The target is a bacterial transcriptional regulator of the winged helix family, with this sequence: MKKIGIVIREIFPGLEIHLKEQTVYKDGIQIPFSHYEFFTLYYVAKHPGWVFTKKQIYEAVWKQPAENCEAVVTNTISHIRKKLDQENPKDGYIKTVVNSGYKFEA

The site lies mainly on helices and their neighbouring loops, where aromatic side chains mix with lysines and histidines. The binder is a nanobody, which starts from this sequence: QVQLVETGGGLVQPGGSLKLSCAASGSIESFNLMGWYRQAPGKQRELVATMWIDGLASSEDSVKGRFTISRDNAKNTVYLQMNSLKPEDTAVYYCNALSFGGDFRNYWGQGTQVTVSS

Here is the predicted structure of the unmutated complex.
């Protein structure tokens, strides 16, 4: 049965991503996200298990050619991780795929 | 000034098809994310489908397999092909476009009515 009545939300164990309000809840507590942080998280979370390169994320979210973009994306992911996985990094939602990029796993 | 204009709505029988279009006018701005939302009477506005500028698309589970989003970045236009329409799809359909370059910009269309009635 499809999730009838769940509108504009991605719901994972311990995490809710609300597109319309651009809000993130971790274990029921709203966590403040910048627009870049929110849309980076939303981009990867809509396709769990897919590997996205830093270039793909940068071009989609920053809408600019991906030159010298690695630090910007890495810092953004680092901020997201800290906000979502404060005490247990190995239980984090965003995984690094060495030499490839990032994927979302709930 | 940017305006989003939806077209393609109308009255259709169950099982029918419609194709919605949404064109942005008055802008040379590329949008990071374009999409379609809908609002049925007495309900909150819900996401239907989105497509990123790089072509990454997603859609709500209730419309997967029936609705297909596409976009033409050169025309700043997004489409929603709706097949196998059901009475439950009856709603006002809104276009949305987001830009993150420079200032954050969030644009909404005025909506187009889709009515699926036997």
């Amino acid at each position: 049965m499809k999730k009838i009545g769940i509108v504009i939300r991605e719901i994972f164990p311990g995490l809710e991503i609300h597109l319309k309000e651009q809000t993130v809840y971790k274990d029921g507590i709203q966590i403040p996200f910048s627009h870049y942080e929110f849309f980076t998280l939303y981009y990867v979370a809509k396709h769990p298990g897919w590997v996205f390169t830093k270039k793909q994320i940068y071009e989609a979210v920053w809408k600019q050619p991906a030159e010298n973009c690695e630090a910007v994306v890495t810092n953004t992911i680092s901020h997201i991780r800290k906000k979502l996985d404060q005490e247990n990094p190995k239980d984090g939602y965003i995984k690094t795929v060495v030499n490839s990029g990032y994927k979302f796993e709930a | 000034q940017v305006q989003l204009v939806e077209t393609g709505g109308g009255l259709v029988q169950p099982g029918g098809s419609l194709k919605l279009s949404c064109a942005a006018s008055g802008s040379i701005e590329s949008f990071n994310l374009m999409g379609w939302y809908r609002q049925a009477p007495g309900k909150q506005r819900e996401l239907v489908a989105t497509m990123w500028i790089d072509g990454l698309a997603s859609s709500e589970d209730s419309v997967k397999g029936r609705f297909t989003i596409s976009r033409d970045n050169a025309k700043n236009t997004v489409y929603l092909q709706m097949n196998s329409l059901k009475p439950e799809d009856t709603a006002v359909y809104y276009c949305n476009a987001l830009s993150f370059g420079g200032d954050f910009r969030n644009y909404w269309g005025q909506g187009t009515q889709v009515t699926v009635s036997s």

All structures here are computed, and every verdict on binding is a prediction drawn from a modelled interface, with nothing measured. Residues are numbered sequentially along each chain, without an antibody numbering scheme.

At the start, the binder's CDR1 loop meets target Ala60, Val61 and Lys63. CDR2 lies against the target's aromatic patch around Tyr43, and CDR3 covers target Phe39. Each variant is made from, and compared with, the working design, meaning the best design so far.

## Variant 1: T50D

What happens when T50D puts a negative charge in CDR2?

Prediction: The modelled interaction gets stronger. Binder Thr50 only grazes target Tyr42, whereas Asp50 forms a salt bridge with target Lys46. Binder Ser58 also gains a hydrogen bond to that lysine. The likely benefit is that a nearly idle position now complements a charge on the target. T50D enters the working design.

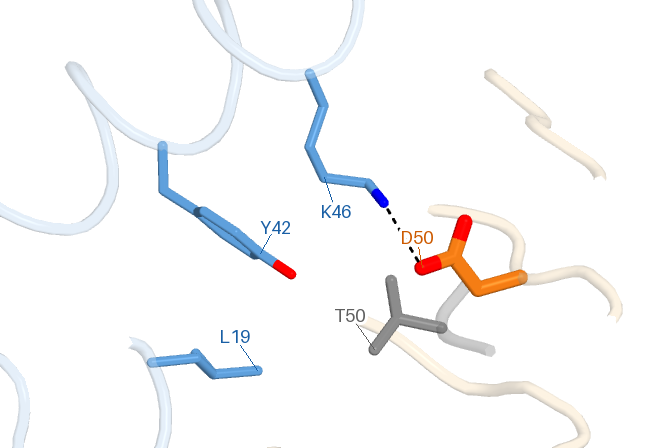
T50D beside target Leu19, Tyr42 and Lys46, with the old side chain gray, the new one orange and target residues blue. Each close-up shows one of several predicted models, with close polar atoms joined by dashes; some don't hold up in repeat predictions, and the text doesn't count them.

## Variant 2: N32F/W52K/G101M

How does the binder respond to N32F/W52K/G101M, one mutation in each CDR?

Prediction: The modelled interaction becomes much weaker. In the working design, Asn32 hydrogen-bonds to target Lys63 and the backbone of Ala60 and Val61. Binder Trp52 rests on target Tyr42, Tyr43 and Ala60, and the backbone of binder Gly101 bonds to target Tyr36. Phenylalanine lacks the amide and lysine lacks the ring, but the variant cannot be placed reliably, and no single mutation can be blamed.

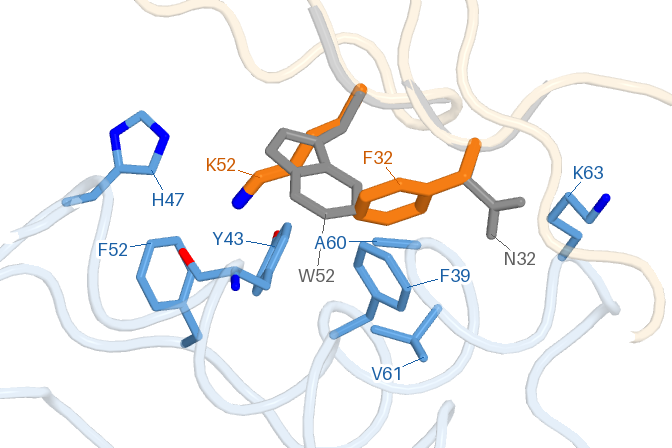
N32F/W52K laid onto the earlier design's pose, near target Phe39, Tyr43, Ala60, Val61 and Lys63.

## Variant 3: L33Y/A57H/S99Q

What do larger side chains in all three CDRs do in L33Y/A57H/S99Q?

Prediction: They greatly weaken the modelled interaction. Binder Leu33 and Ala57 only brush target Tyr42 and His47, respectively, while binder Ser99 hydrogen-bonds to target Lys63. Light contact need not mean spare room, so crowding is possible, though there is no dependable pose in which to check it.

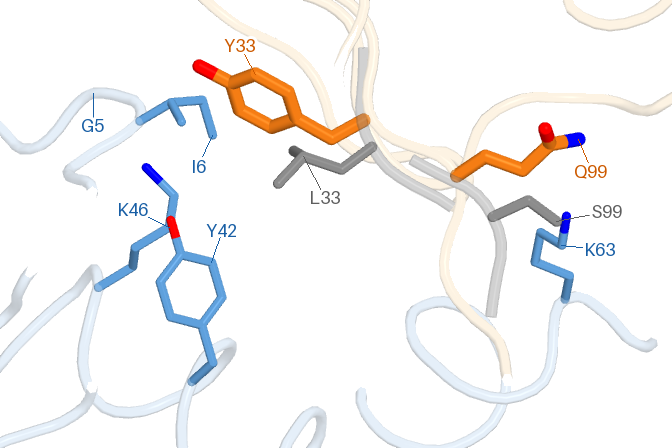
L33Y/S99Q with target Ile6, Tyr42, Lys46 and Lys63.

## Variant 4: F100D

What follows when F100D trades a CDR3 ring for a carboxylate?

Prediction: A far weaker modelled interaction results. Binder Phe100 lies against target Phe39 and Val61, both nonpolar. The variant finds no convincing placement, plausibly because aspartate covers less of this patch and pays a price for shedding water there.

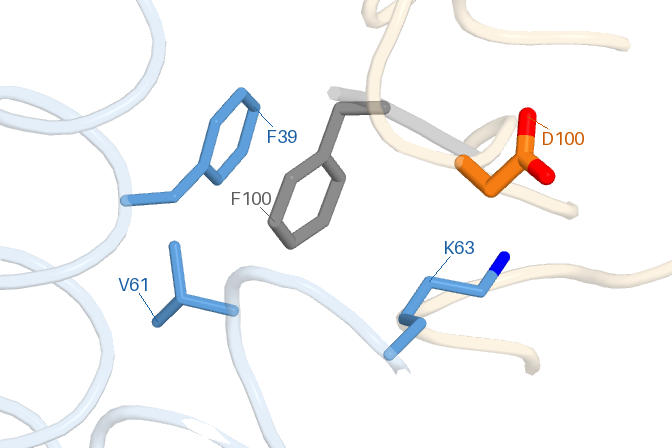
F100D with target Phe39, Val61 and Lys63.

## Variant 5: W52A

What is the effect of W52A, which trims a CDR2 side chain to a methyl group?

Prediction: The modelled interaction weakens sharply. Alanine cannot span target Tyr42, Tyr43 and Ala60 as the tryptophan does, and the binder's position becomes uncertain. Since this mutation comes alone, it points to binder Trp52 as an anchor, probably through its broad aromatic surface.

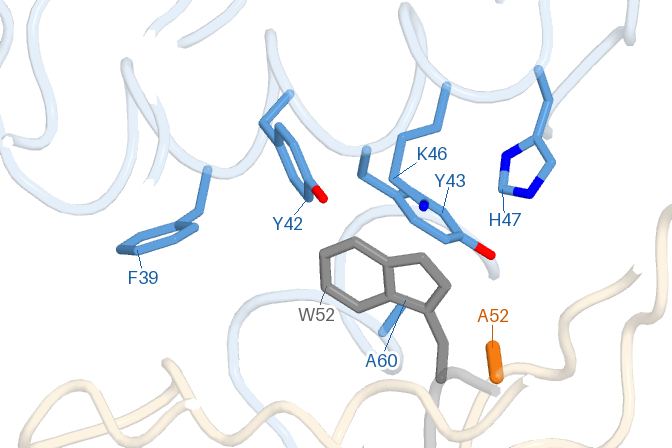
W52A among target Tyr42, Tyr43, Lys46, His47 and Ala60.

## Variant 6: G101R

How does G101R, a long cationic side chain in place of a CDR3 glycine, fare?

Prediction: The modelled interaction gets weaker. Binder Arg101 reaches target Gln64, but the glycine's backbone hydrogen bond to target Tyr36 disappears, as does the bond from binder Asn32 to target Lys63. Arginine's bulk or charge may suit this stretch of the loop poorly, despite the new contact.

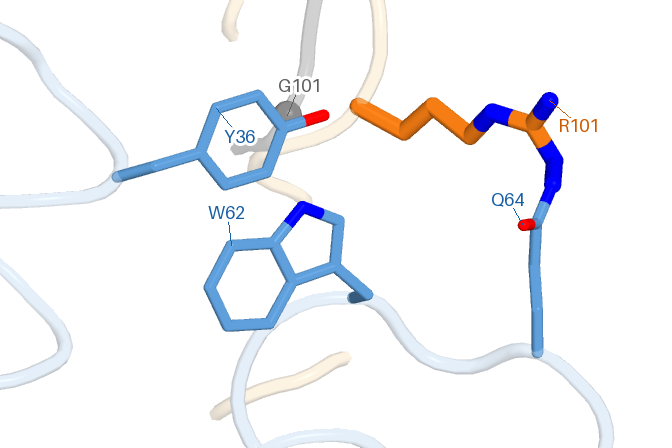
G101R with target Tyr36, Trp62 and Gln64.

## Variant 7: S99R

And if the arginine goes two places earlier in CDR3, as S99R?

Prediction: Here too the modelled interaction weakens. Binder Ser99 hydrogen-bonds to target Lys63, while Arg99 hardly meets it. The lysine gains a salt bridge with binder Glu29 but loses its bond to binder Asn32. A reasonable reading is that a large positive neighbour disturbs the lysine's polar partners. The working design still carries only T50D.

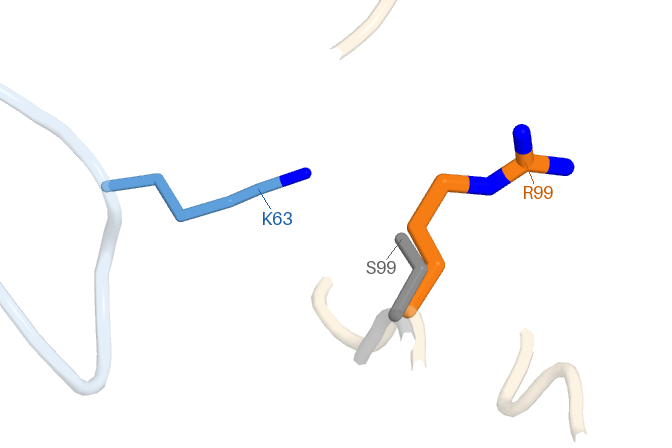
S99R beside target Lys63.

## Variant 8: N32D/L33I/I53L

What comes of N32D/L33I/I53L, which keeps side-chain sizes similar in CDR1 and CDR2?

Prediction: The modelled interaction is much weaker, and no trustworthy pose emerges. Binder Asn32 can donate hydrogen bonds to the target backbone at Ala60 and Val61, which a charged aspartate side chain cannot do. That is one candidate cause. The other mutations reshape binder Ile53, which sits against target Ala60 and Lys63, and binder Leu33, which skims target Tyr42, so either may contribute.

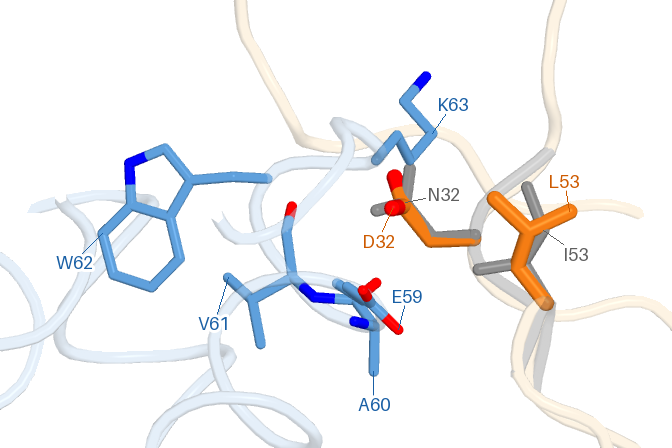
N32D/I53L laid onto the earlier design's pose, along target Glu59 to Lys63.

## Variant 9: F31M/L56E/G102D

Where does F31M/L56E/G102D lead, with a methionine in CDR1 and acids in CDR2 and CDR3?

Prediction: It leaves the modelled interaction far weaker. Binder Leu56 contacts target Tyr43, His47, Trp50 and Phe52, but Glu56 keeps only the tryptophan and phenylalanine. Binder Met31 and Asp102 make no lasting contact.

Elsewhere, binder Leu33 and Phe104 gain packing on target Lys46 and Leu19, respectively, while binder Tyr37 leaves target Ile8 and binder Ser58 loses its bond to the lysine. A charge in the aromatic patch is a plausible culprit, although it is not tested alone.

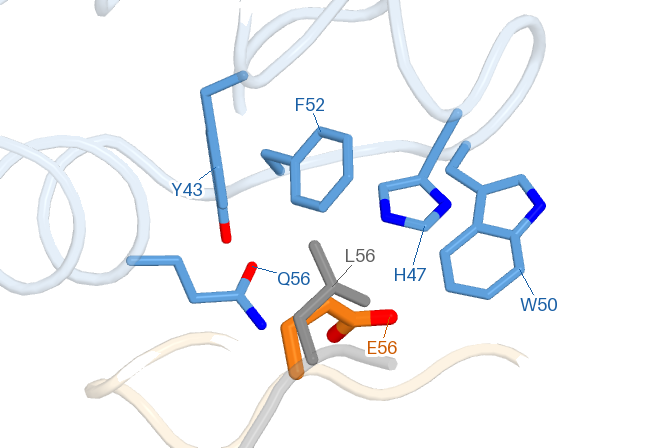
L56E with target Tyr43, His47, Trp50 and Phe52.

## Variant 10: W52F/L56T/S99G

What if W52F/L56T/S99G makes three residues in CDR2 and CDR3 smaller?

Prediction: The modelled interaction loses a great deal of strength. The mutations shrink the ring facing target Tyr42 and Tyr43, shorten the side chain against target Trp50 and Phe52, and remove the hydroxyl that bonds to target Lys63. The resulting complex is too uncertain to read, and these effects cannot be separated here.

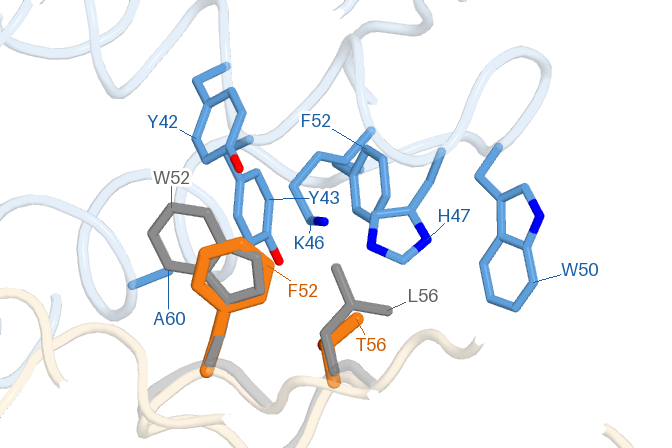
W52F/L56T laid onto the earlier design's pose, near target Tyr42, Tyr43, His47, Trp50 and Phe52.

## Variant 11: N32I

How does CDR1 take N32I, a nonpolar side chain in place of an amide?

Prediction: The modelled interaction gets much weaker, leaving no reliable binding geometry. Isoleucine cannot reproduce the asparagine's side-chain hydrogen bonding around target Ala60, Val61 and Lys63. This single mutation shows that position 32 matters, and a need for a hydrogen-bond donor would also fit the phenylalanine and aspartate variants.

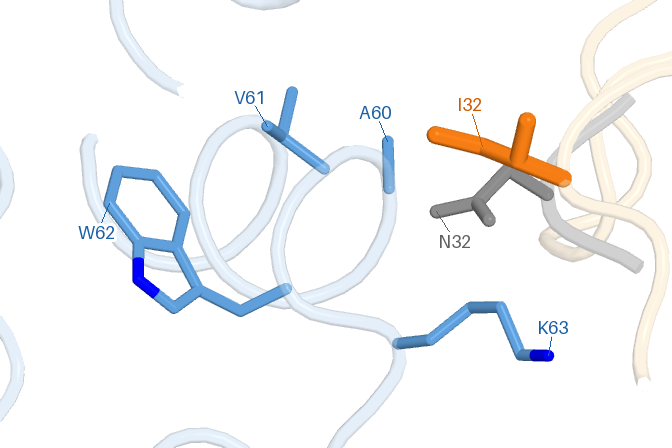
N32I with target Ala60, Val61, Trp62 and Lys63.

## Variant 12: D54N/S58L/G101A

What happens when D54N/S58L/G101A removes a charge and a hydroxyl from CDR2 and adds a methyl group to CDR3?

Prediction: The modelled interaction grows stronger. Binder Asn54 keeps the aspartate's hydrogen bond to target Tyr43 and adds one to the backbone of target Gln56, as an amide donor can. Binder Leu58 gives up the serine's bond to target Lys46 and leans on His47, while binder Ala101 lightly touches target Tyr36 and Lys63.

Nearby, binder Trp52 gains packing on target Lys46 and a hydrogen bond to His47, and the backbone of binder Phe100 bonds to target His35. The hydrogen bonds lost with G101R are lost here too, so they appear dispensable. The credit belongs to the set, and all three mutations join the working design.

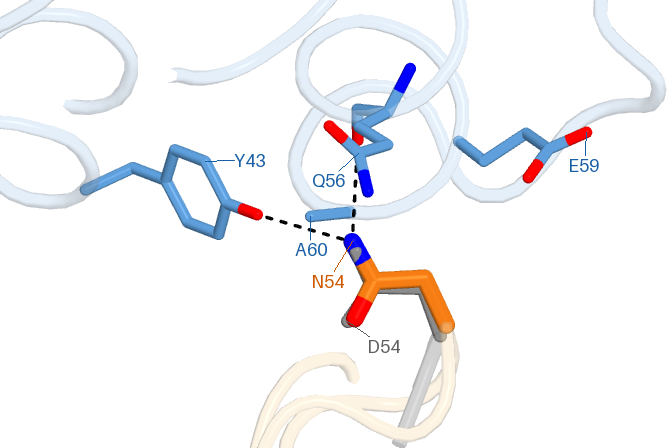
D54N with target Tyr43, Gln56, Glu59 and Ala60.

## Variant 13: L56T

What does the CDR2 mutation L56T do on its own?

Prediction: It strengthens the modelled interaction. Binder Thr56 retains the leucine's contacts with target Tyr43, His47, Trp50 and Phe52, and adds a hydrogen bond to that tyrosine. Binder Asn54 also settles against target Glu59. Threonine seems to offer enough nonpolar surface for the rings, plus a well-placed hydroxyl.

This suggests that the loss in variant 10 comes from its other mutations, although the background differs. L56T is carried forward.

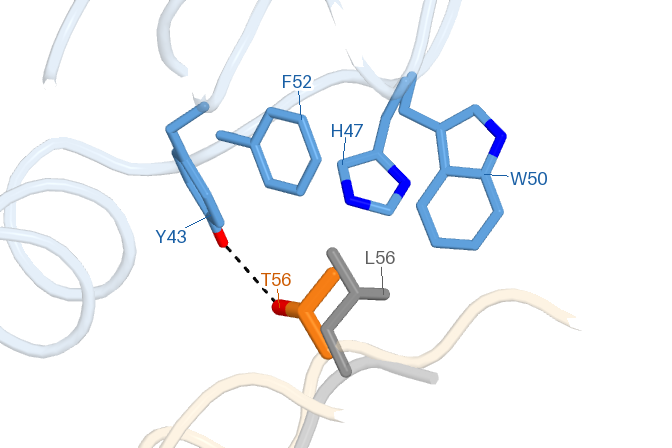
L56T with target Tyr43, His47, Trp50 and Phe52.

## Variant 14: W52F/S99D/F104Y

How do two aromatic exchanges and a new acid, W52F/S99D/F104Y, play out?

Prediction: The modelled interaction turns far weaker, with no well-defined pose. Phenylalanine lacks the ring NH available to binder Trp52 for bonding to target His47. Tyrosine adds a hydroxyl where binder Phe104 meets target Leu19, Gln22 and Phe39. Binder Asp99 might in principle pair with target Lys63, as the serine does, but its own effect is unknown.

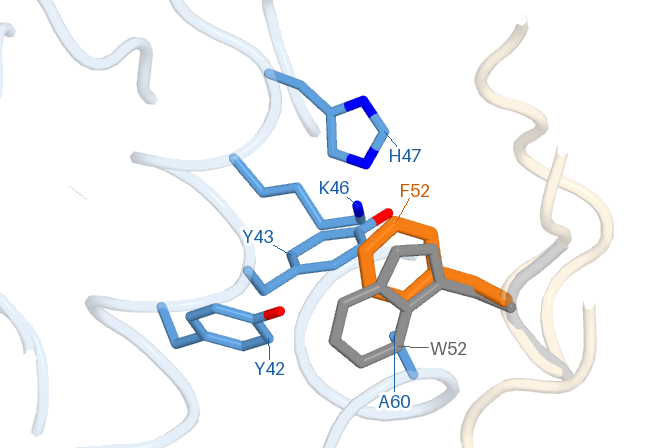
W52F laid onto the earlier design's pose, among target Tyr42, Tyr43, Lys46, His47 and Ala60.

## Variant 15: R105G

What follows when R105G strips a side chain from CDR3?

Prediction: The modelled interaction stays about the same. Neither arginine nor glycine holds a steady contact with the target, which may explain the tolerance. A backbone hydrogen bond from binder Gly102 to target His35 is lost without evident cost. The working design keeps Arg105.

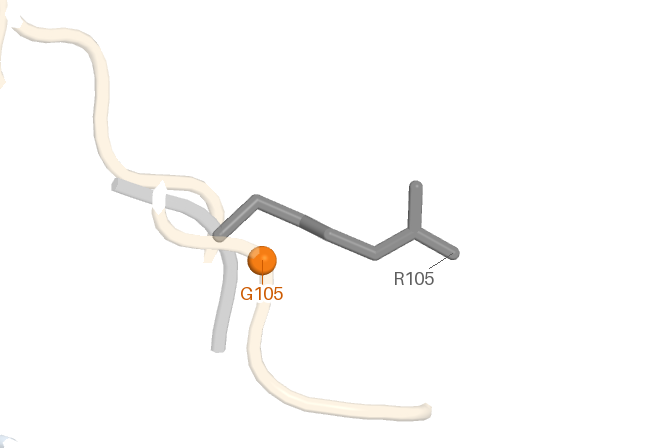
R105G, with no target residue close enough to be drawn.

## Variant 16: D50E/N54H/F104I

What results when D50E/N54H/F104I enlarges two CDR2 residues and removes a CDR3 ring?

Prediction: The modelled interaction becomes much weaker. Binder Glu50 keeps the salt bridge to target Lys46 and adds contacts with His47, and binder Ile104 keeps the phenylalanine's partners. Binder His54 still rests on target Glu59 and Ala60 but loses the hydrogen bonds to Tyr43 and Gln56.

Bonds from binder Asn32 to target Val61 and from binder Thr56 to target Tyr43 also vanish, along with the packing of binder Trp52 on target Tyr42. The damaged polar network probably outweighs new packing by binder Leu58 and Leu98, though no one mutation is isolated. The variant is set aside.

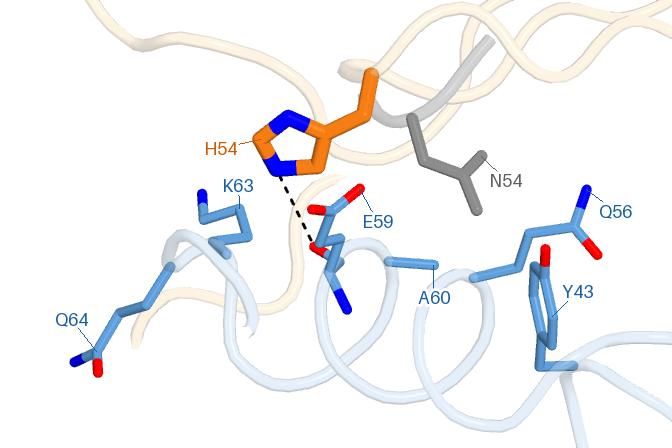
N54H with target Tyr43, Gln56, Glu59, Ala60, Lys63 and Gln64.

## What the target wants

The best design is variant 13, carrying T50D/D54N/L56T/S58L/G101A. Its interface is confidently predicted, and its modelled interaction is far stronger than that of the starting design. Its sequence is: QVQLVETGGGLVQPGGSLKLSCAASGSIESFNLMGWYRQAPGKQRELVADMWINGTALSEDSVKGRFTISRDNAKNTVYLQMNSLKPEDTAVYYCNALSFAGDFRNYWGQGTQVTVSS

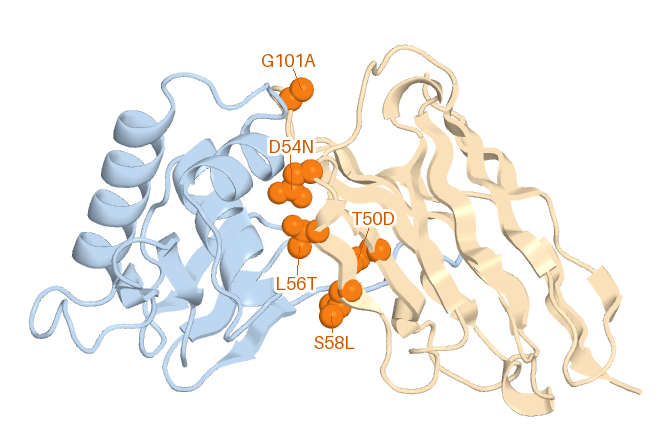
The whole final complex, with the target pale blue, the binder pale orange and side chains that differ from the start as orange spheres.

The predictions favor large nonpolar side chains on the target's aromatic surface: binder Trp52 against target Tyr42 and Tyr43, and binder Phe100 against target Phe39, with binder Phe104 alongside. Around these, they favor compact polar residues with specific partners. Binder Asp50 pairs with target Lys46, binder Asn32 bonds to the target backbone at Ala60 and Val61, and binder Ser99 meets target Lys63. Binder Asn54 and Thr56 share target Tyr43, although the evidence for Asn54 comes bundled with Leu58 and Ala101.

The predictions argue against shrinking binder Trp52, putting an acid at position 100, removing the amide at 32, or placing arginine at 99 or 101. They favor mutations that keep the existing packing while giving a nearby charge, hydroxyl or backbone group on the target a matching partner.